# Fitting a minibinder to a surface of mixed chemistry

The target is a 2-amino-4-hydroxy-6-hydroxymethyldihydropteridine pyrophosphokinase from Planctomycetota, an enzyme of folate synthesis. At this site, a helix and neighboring strands expose leucines and valines among charged side chains. The problem for a binder, here a 63-residue minibinder with two main helices, is to cover the nonpolar groups without stranding the charges away from water.

All structures and binding effects described here are computed, and none is measured.

Target sequence: MSAIACIGLGSNLQDRRANIDGALVHIGRTPGITVLKVSQYHTTAPVGGPVGQPYFLNAAALLDTSLDARGLLSALLAIEHALGRDRSRELRHGPRIIDLDILLYGSAIVNEPGLRIPHPHLHERAFALAPLAELAPQMLHPELHQTIECLLANLPPGKMH

Starting binder sequence: QFKTEKDRLEFERKEMLDKIQAVFEEMAENGGMSNPEEYRKMNLKLDELAAELEKIRDKLEAQ

Backbone model:
Amino acid sequence: MSAIACIGLGSNLQDRRANIDGALVHIGRTPGITVLKVSQYHTTAPVGGPVGQPYFLNAAALLDTSLDARGLLSALLAIEHALGRDRSRELRHGPRIIDLDILLYGSAIVNEPGLRIPHPHLHERAFALAPLAELAPQMLHPELHQTIECLLANLPPGKMH
Amino acid sequence: QFKTEKDRLEFERKEMLDKIQAVFEEMAENGGMSNPEEYRKMNLKLDELAAELEKIRDKLEAQ
Repeated sequence: MSAIACIGLGSNLQDRRANIDGALVHIGRTPGITVLKVSQYHTTAPVGGPVGQPYFLNAAALLDTSLDARGLLSALLAIEHALGRDRSRELRHGPRIIDLDILLYGSAIVNEPGLRIPHPHLHERAFALAPLAELAPQMLHPELHQTIECLLANLPPGKMH
Repeated sequence: QFKTEKDRLEFERKEMLDKIQAVFEEMAENGGMSNPEEYRKMNLKLDELAAELEKIRDKLEAQ
């Protein structure tokens, strides 16, 4: 049995489009994962972090996966590492080659060390909600019981950038 | 020959996933992700196949 997972992709270092494209290729070639849909790529201002850091390119993807949530997380972390992300050298909230996040995993609610689903900040992040709403506007947030498009529409104006 | 409707639907689901994967691989190999026109064209095709997959998943859920 497979599940539908929603992931977020972000990059604000080097060739941002190439980084997201490369991540998608790695994801789609992972055994047990099929990429079903990919959003348009959105340019977004960084939230927090060092002054003057580059703008992000953000996207979302829907996956069909036979991996469980922990297996999916492990695969995404391995892809980040393969693309040259070194978390030990990153500034807090600073520039990153690639971010891959699990936003939703079916209707699951997971609260384990290093694994939180739905993503704890999904409901407050336009850069995740906007691309996800392109793909699955009617999908429900299992904790908040609101659709993705509803969560996006309810964001404060200062978070729509 | 399939023993159950569920087995038939699971086979159709796998065939649809294979079709989706083939479109994805074509997009990846032809630079479609980096080429906006090819990206848009292939993404529309993925949308169509994903919609068919959703119908199959709905039928499986009803089993």

Every mutation is in the binder, and each trial is compared with the parent sequence, the best design up to that point.

## Trial 1: N43D

Binder N43, in helix 2, only grazes target V38. Here is the predicted call for N43D: binding is sharply down. The variant has no reliable placement on the target, and losing so slight a contact does not explain why.

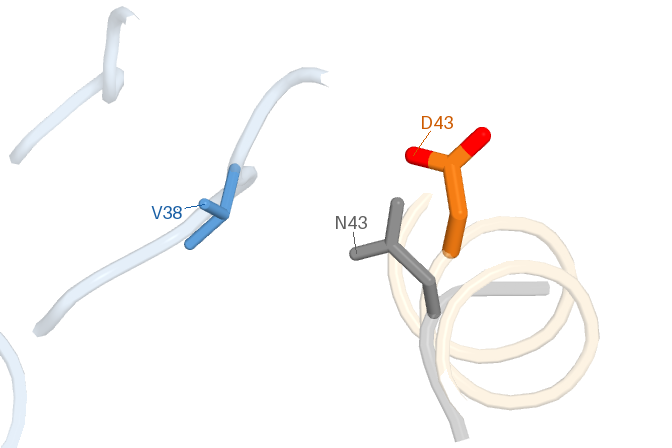
N43D near target V38, with the old side chain in gray, the new one in orange and target residues in blue. In every panel, a dashed line is a polar contact in that particular model; the text counts only contacts that most of the models share.

## Trial 2: R57Y

Binder R57, in helix 2, hydrogen-bonds to target S2, rests against I4 and forms a salt bridge with D64. Per the prediction, R57Y appears to compromise binding severely. No dependable complex emerges. A rigid aromatic ring may fit poorly where the flexible arginine lies.

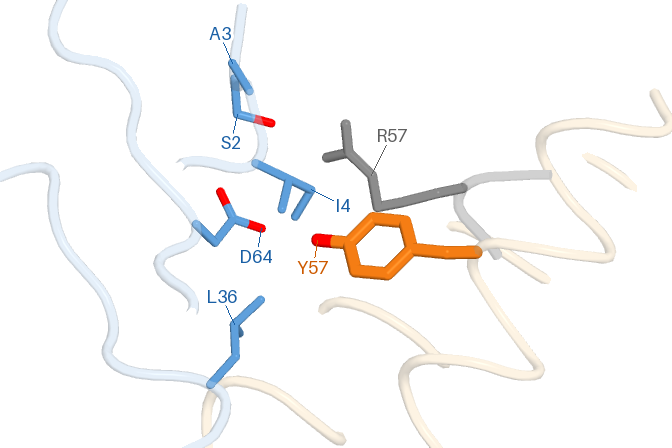
R57Y with target S2, A3, I4, L36 and D64.

## Trial 3: R13K

From helix 1, binder R13 also engages target S2 and D64, by a hydrogen bond and a salt bridge. As a variant of the parent sequence, R13K is predicted to be a much weaker binder, and its position is uncertain. Lysine keeps the charge but has less reach and fewer hydrogen-bond donors, which may matter in this parent.

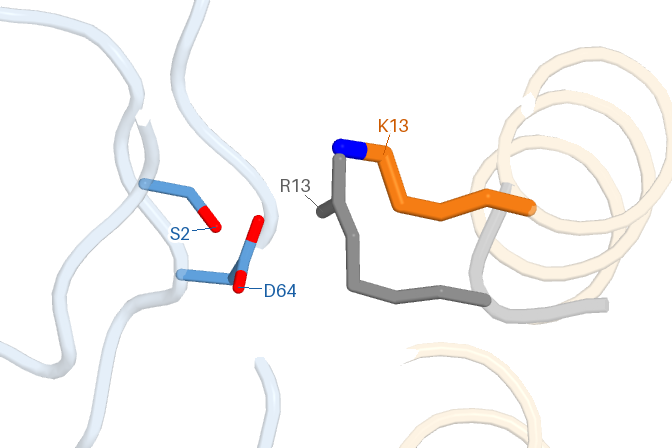
R13K with target S2 and D64.

## Trial 4: E10K+E25P

In helix 1, binder E10 brushes target M1, while E25 lies against target R29 in a salt bridge. The computed call for E10K+E25P is that binding falls steeply, with no clear docking arrangement. Proline removes the bridge and tends to disrupt helices, making it the likelier culprit, though the charge reversal at position 10 could contribute.

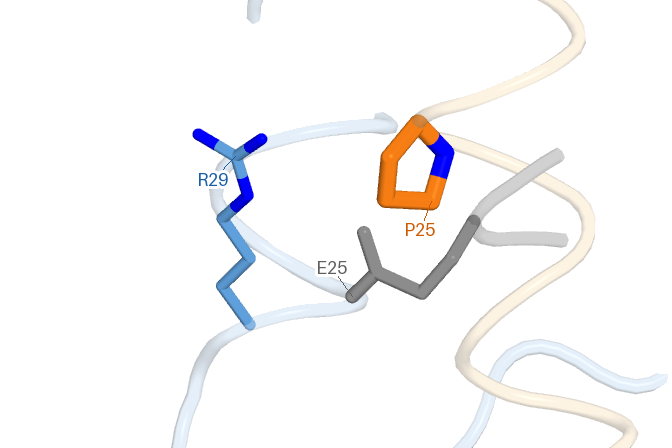
E25P beside target R29.

## Trial 5: E25M+N43D

This trial replaces binder E25, the partner of target R29, along with N43 at the edge of target V38. In the model, E25M+N43D appears to boost binding, and it becomes the parent sequence.

M25 covers target V25 and G28, while D43 just reaches K37. Binder E29 takes over the R29 bridge and touches target V25, and binder F24 shifts from target V25 and G28 to V38. Since N43D alone fares badly, E25M makes the difference here, probably by adding nonpolar contact while a neighbor handles the charge.

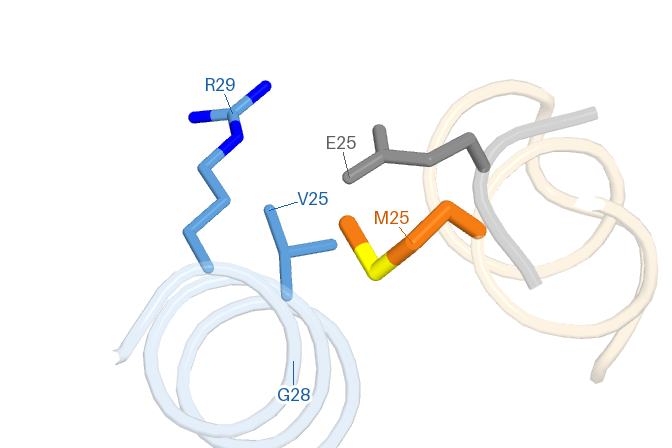
E25M with target V25, G28 and R29.

## Trial 6: A50V

In this parent, binder A50 in helix 2 has no persistent target contact. The A50V variant is predicted to be a stronger binder and is carried forward. Valine reaches target L36, so its extra methyl groups probably fill a gap beside that nonpolar strand residue.

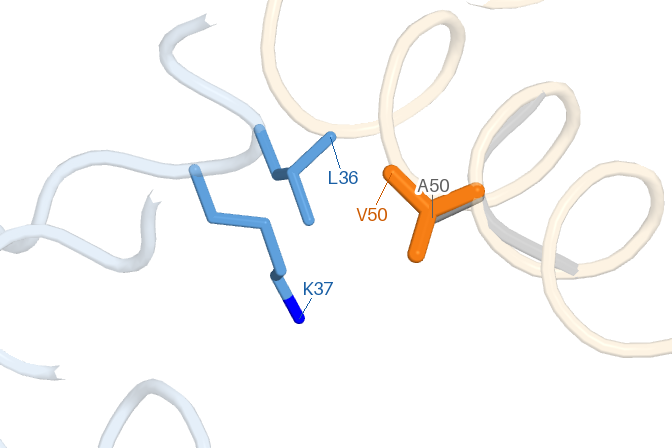
A50V with target L36 and K37.

## Trial 7: F24W+E29I

In helix 1, binder F24 sits against target L24, V35 and V38, while binder E29 touches target V25 and bridges to R29. Here is the modelled call for F24W+E29I: binding is far down. The model cannot settle on a complex. Tryptophan may crowd its neighbors, and isoleucine cannot form a salt bridge, so either could be responsible.

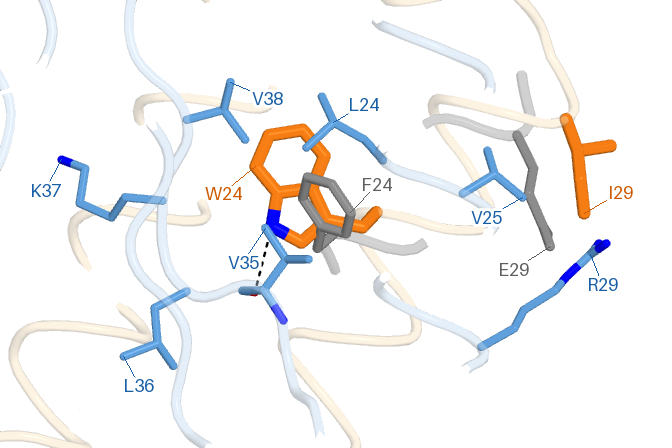
F24W+E29I with target L24, V25, R29, V35, L36, K37 and V38.

## Trial 8: L17A

Binder L17, in helix 1, lies across target T34 and D64. Per the calculation, L17A appears to compromise binding badly, leaving no trustworthy placement. Alanine is probably too short to cover the same surface. Even polar target residues have carbon atoms against which a leucine can usefully rest.

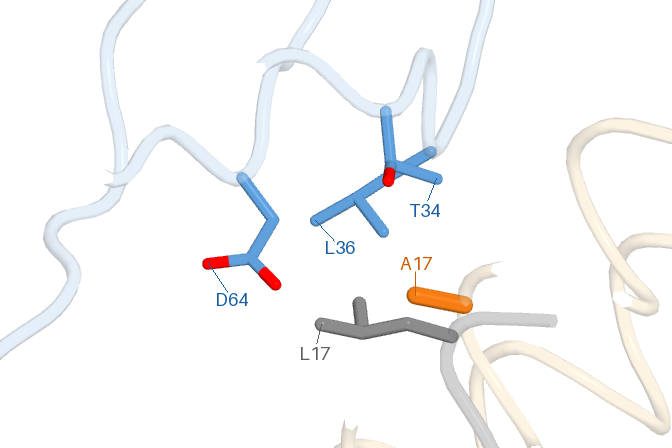
L17A with target T34, L36 and D64.

## Trial 9: A28M+M42Y

Binder A28 in helix 1 skims target V25, and binder M42 in helix 2 skims V38. Compared with the parent sequence, A28M+M42Y is expected to be a stronger binder, and both mutations are kept.

M28 extends over target D21, L24 and V25, while Y42 makes no lasting contact. Binder M25 moves from target V25 and G28 to R29, and binder E29 leaves V25. Coverage of the target helix by M28 is the plausible gain, though neither mutation is tested alone.

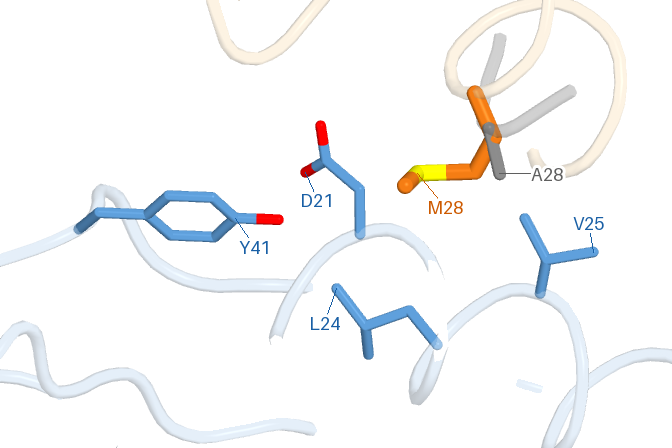
A28M with target D21, L24, V25 and Y41.

## Trial 10: M28Y+D47V

Binder M28 covers target D21, L24 and V25, and binder D47, in helix 2, pairs with target K37. The predicted call for M28Y+D47V is that binding drops greatly.

Y28 keeps those contacts and adds a hydrogen bond to target Y41, and binder M25 regains V25. However, V47 loses the salt bridge, and binder Y39 loses its contacts with target S39 and Q40. The missing charge, displacement by the larger ring, or both may outweigh the new bond.

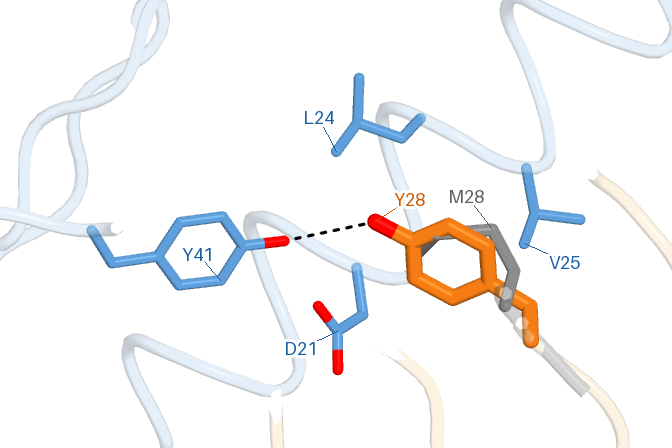
M28Y with target D21, L24, V25 and Y41.

## Trial 11: I20Y+L46F

Binder I20, in helix 1, nestles against target T34 and L36, and binder L46, in helix 2, lightly touches L36. In the prediction, I20Y+L46F appears to weaken binding drastically. No convincing complex forms, perhaps because one or both rings are too bulky for the space around target L36.

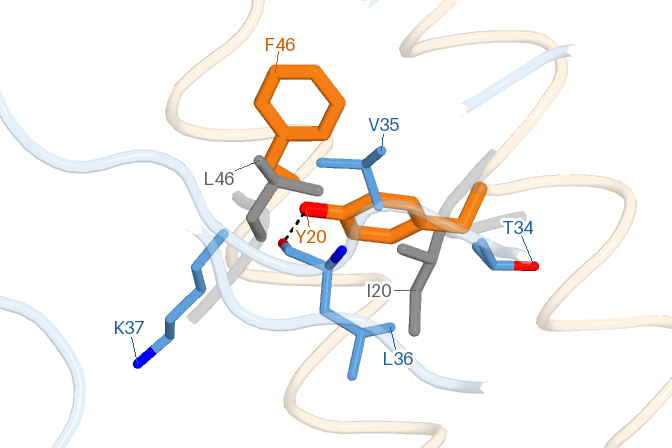
I20Y+L46F with target T34, V35, L36 and K37.

## Trial 12: R13K+G32A+K45Q

Binder R13 engages target S2 and D64, whereas loop residue G32 and helix 2 residue K45 have no regular target partners. The R13K+G32A+K45Q variant is computed to be a stronger binder and becomes the parent sequence.

K13 keeps the S2 hydrogen bond but not the D64 bridge, A32 and Q45 stay out of contact, and binder F24 loses target V38. These contacts do not explain the gain. With trial 3 in mind, the effect of R13K seems to depend on the surrounding sequence.

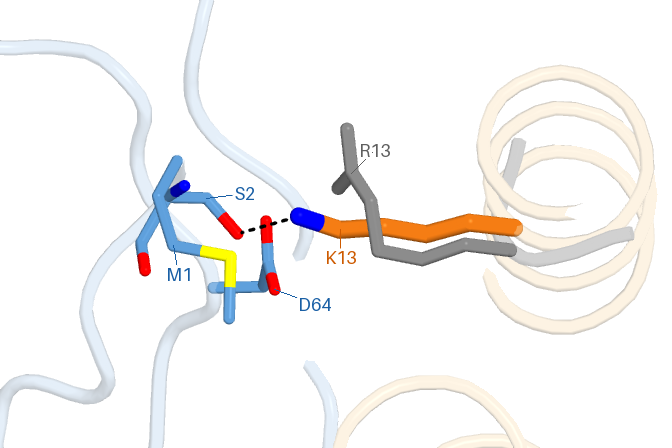
R13K with target M1, S2 and D64.

## Trial 13: I20E+F24H

Binder I20 contacts target T34 and L36, and binder F24 contacts target L24 and V35. Here is the computed call for I20E+F24H: binding is heavily down. The variant finds no secure position. Both replacements put polar groups against a largely nonpolar surface, where they probably lose water without gaining partners.

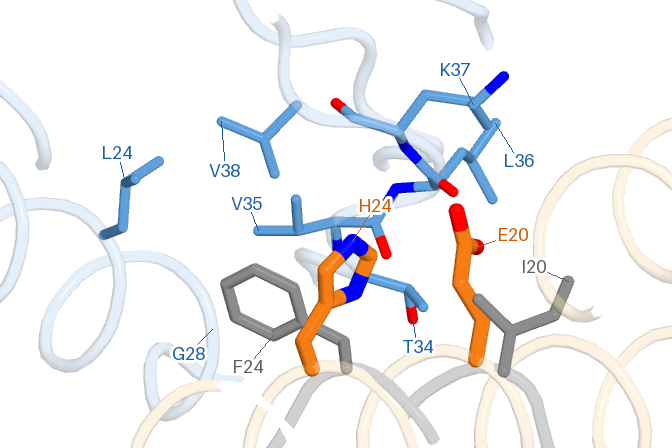
I20E+F24H laid onto the parent's pose, with target L24, G28, T34, V35, L36, K37 and V38.

## Trial 14: M33V

Binder M33, in the connecting loop, touches target V38 and Y41 and hydrogen-bonds through its backbone to target R17. Per the model, M33V appears to be neutral, so the parent sequence stands.

V33 meets target Q40 and Y41, binder S34 takes up hydrogen bonding to R17, and binder Y39 loses its bond to the Q40 backbone. The loop seems able to trade one set of contacts for another.

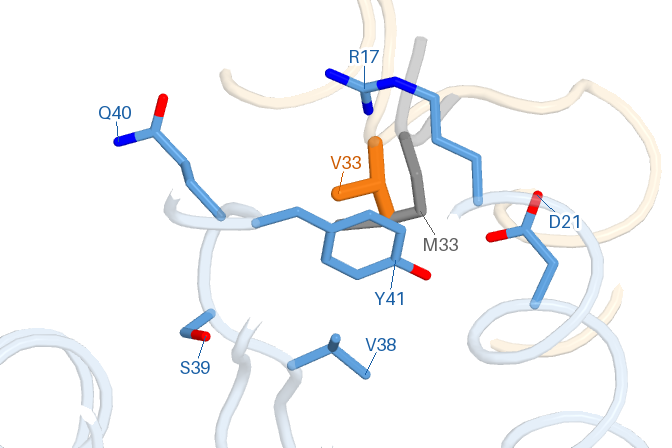
M33V with target R17, D21, V38, S39, Q40 and Y41.

## Trial 15: E54D

Binder E54, in helix 2, makes only glancing contact with target I4. As a variant of the parent sequence, E54D is predicted to be about equally effective, and it is not retained. The shorter acid loses that contact, which probably contributes little.

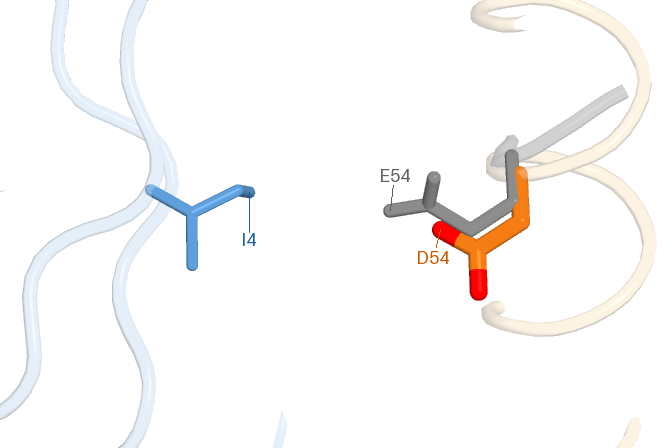
E54D near target I4.

## Trial 16: Q21L+L46V

Binder Q21, in helix 1, hydrogen-bonds to the backbone of target G28, and binder L46 now leans on target K37. The modelled call for Q21L+L46V is that binding declines steeply.

L21 has no stable contact, and V46 only skims target L36 and K37. Binder F24 regains V38, but I20 loses target T34, M25 loses R29, and Y39 loses its Q40 hydrogen bond. Together, the mutations may loosen the fit of both helices.

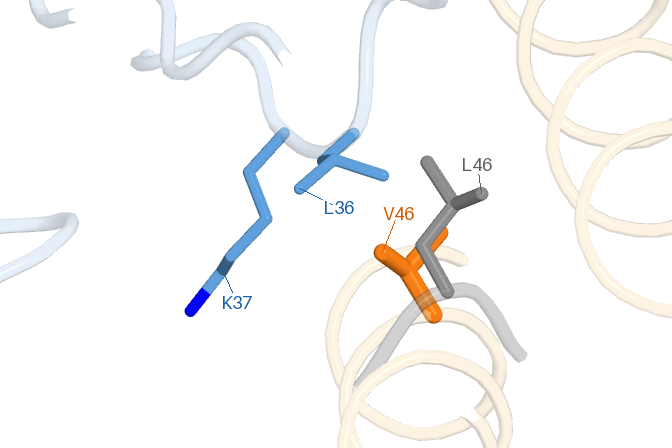
L46V with target L36 and K37.

## Trial 17: M28I+D43N

Binder M28 spans target D21, L24 and V25, and in this parent binder D43 forms a salt bridge with K37. By the prediction, M28I+D43N appears to compromise binding, and the parent sequence stays.

I28 misses target V25, and N43 hardly reaches K37. Binder F24, M25 and M33 gain contacts with target V38, V25 and Y41, respectively, but I20 loses T34, Q21 loses G28 and M25 loses R29. Shorter reach at position 28 and lost charge at 43 are both plausible causes.

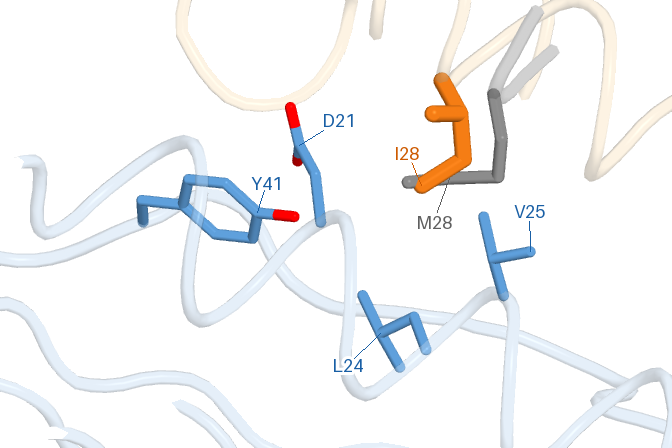
M28I with target D21, L24, V25 and Y41.

## Trial 18: Q21N+R57D

Binder Q21 bonds to the backbone of target G28, while R57 engages target S2, I4 and D64. The Q21N+R57D variant is expected to bind about as well as the parent sequence and is set aside.

N21 only brushes target G28 and T34, and D57 puts a negative charge near target D64. Binder K13 now bridges to D64, which may compensate. Neither the Q21 hydrogen bond nor arginine at 57 seems indispensable here, so trial 2 may reflect tyrosine's bulk or its different parent.

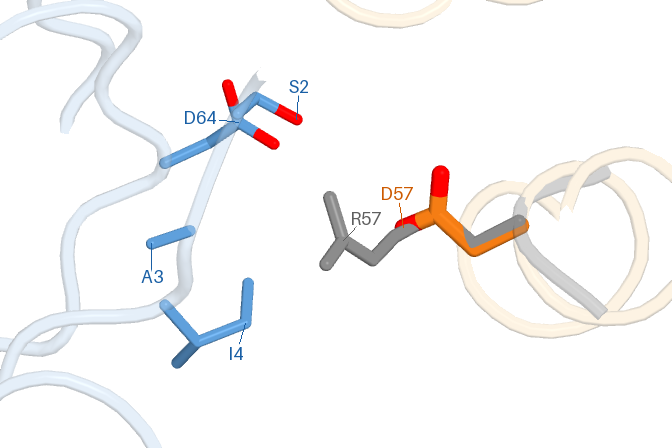
R57D with target S2, A3, I4 and D64.

## Trial 19: Y39F

Binder Y39, in helix 2, lies against target S39 and Q40 and hydrogen-bonds to the backbones of V38 and Q40. Here is the predicted call for Y39F: binding is flat, and tyrosine stays. F39 loses the hydrogen bonds but keeps the ring contacts, suggesting that the hydroxyl adds little net benefit.

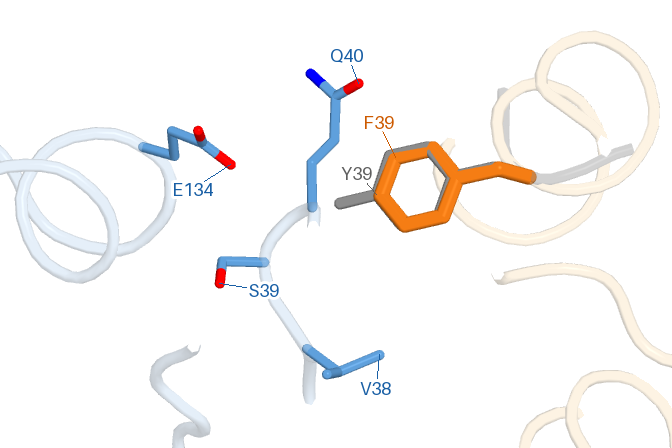
Y39F with target V38, S39, Q40 and E134.

## The best design

The best design comes from trial 12 and carries R13K+E25M+A28M+G32A+M42Y+N43D+K45Q+A50V. It is predicted to bind far better than the starting design, with a confidently modelled interface.

Final binder sequence: QFKTEKDRLEFEKKEMLDKIQAVFMEMMENGAMSNPEEYRKYDLQLDELVAELEKIRDKLEAQ

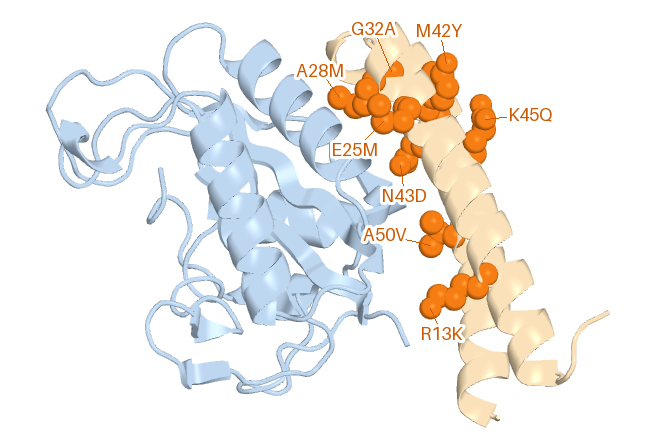
The final complex, with the target in pale blue, the binder in pale orange and side chains that differ from the start as orange spheres.

## What this target wants from a binder

The predictions favor a nonpolar center with closely fitted side chains. Binder L17, I20 and F24 cover target T34, V35, L36 and L24, with V50 and L53 joining them at L36. Along the target helix, the favored design has flexible methionines at binder positions 25 and 28. The clearest single-mutation evidence supports leucine over alanine at 17 and valine over alanine at 50.

Around this center, the predictions favor complementary charges. Binder D43 and D47 flank target K37, with L46 alongside, although aspartate at 43 is unfavorable in the starting sequence. Target D64 has a positive partner in the best design, binder R57, and K13 seems able to substitute. Binder Q21 bonds to the target G28 backbone, position 39 accepts tyrosine or phenylalanine, and positions 33 and 54 tolerate the conservative changes tried.

The predictions disfavor tyrosine at 57 in the starting sequence. They also warn against proline in helix 1, larger rings or polar groups at 20 and 24, and removing the acids beside target K37, though those warnings rest on combined mutations.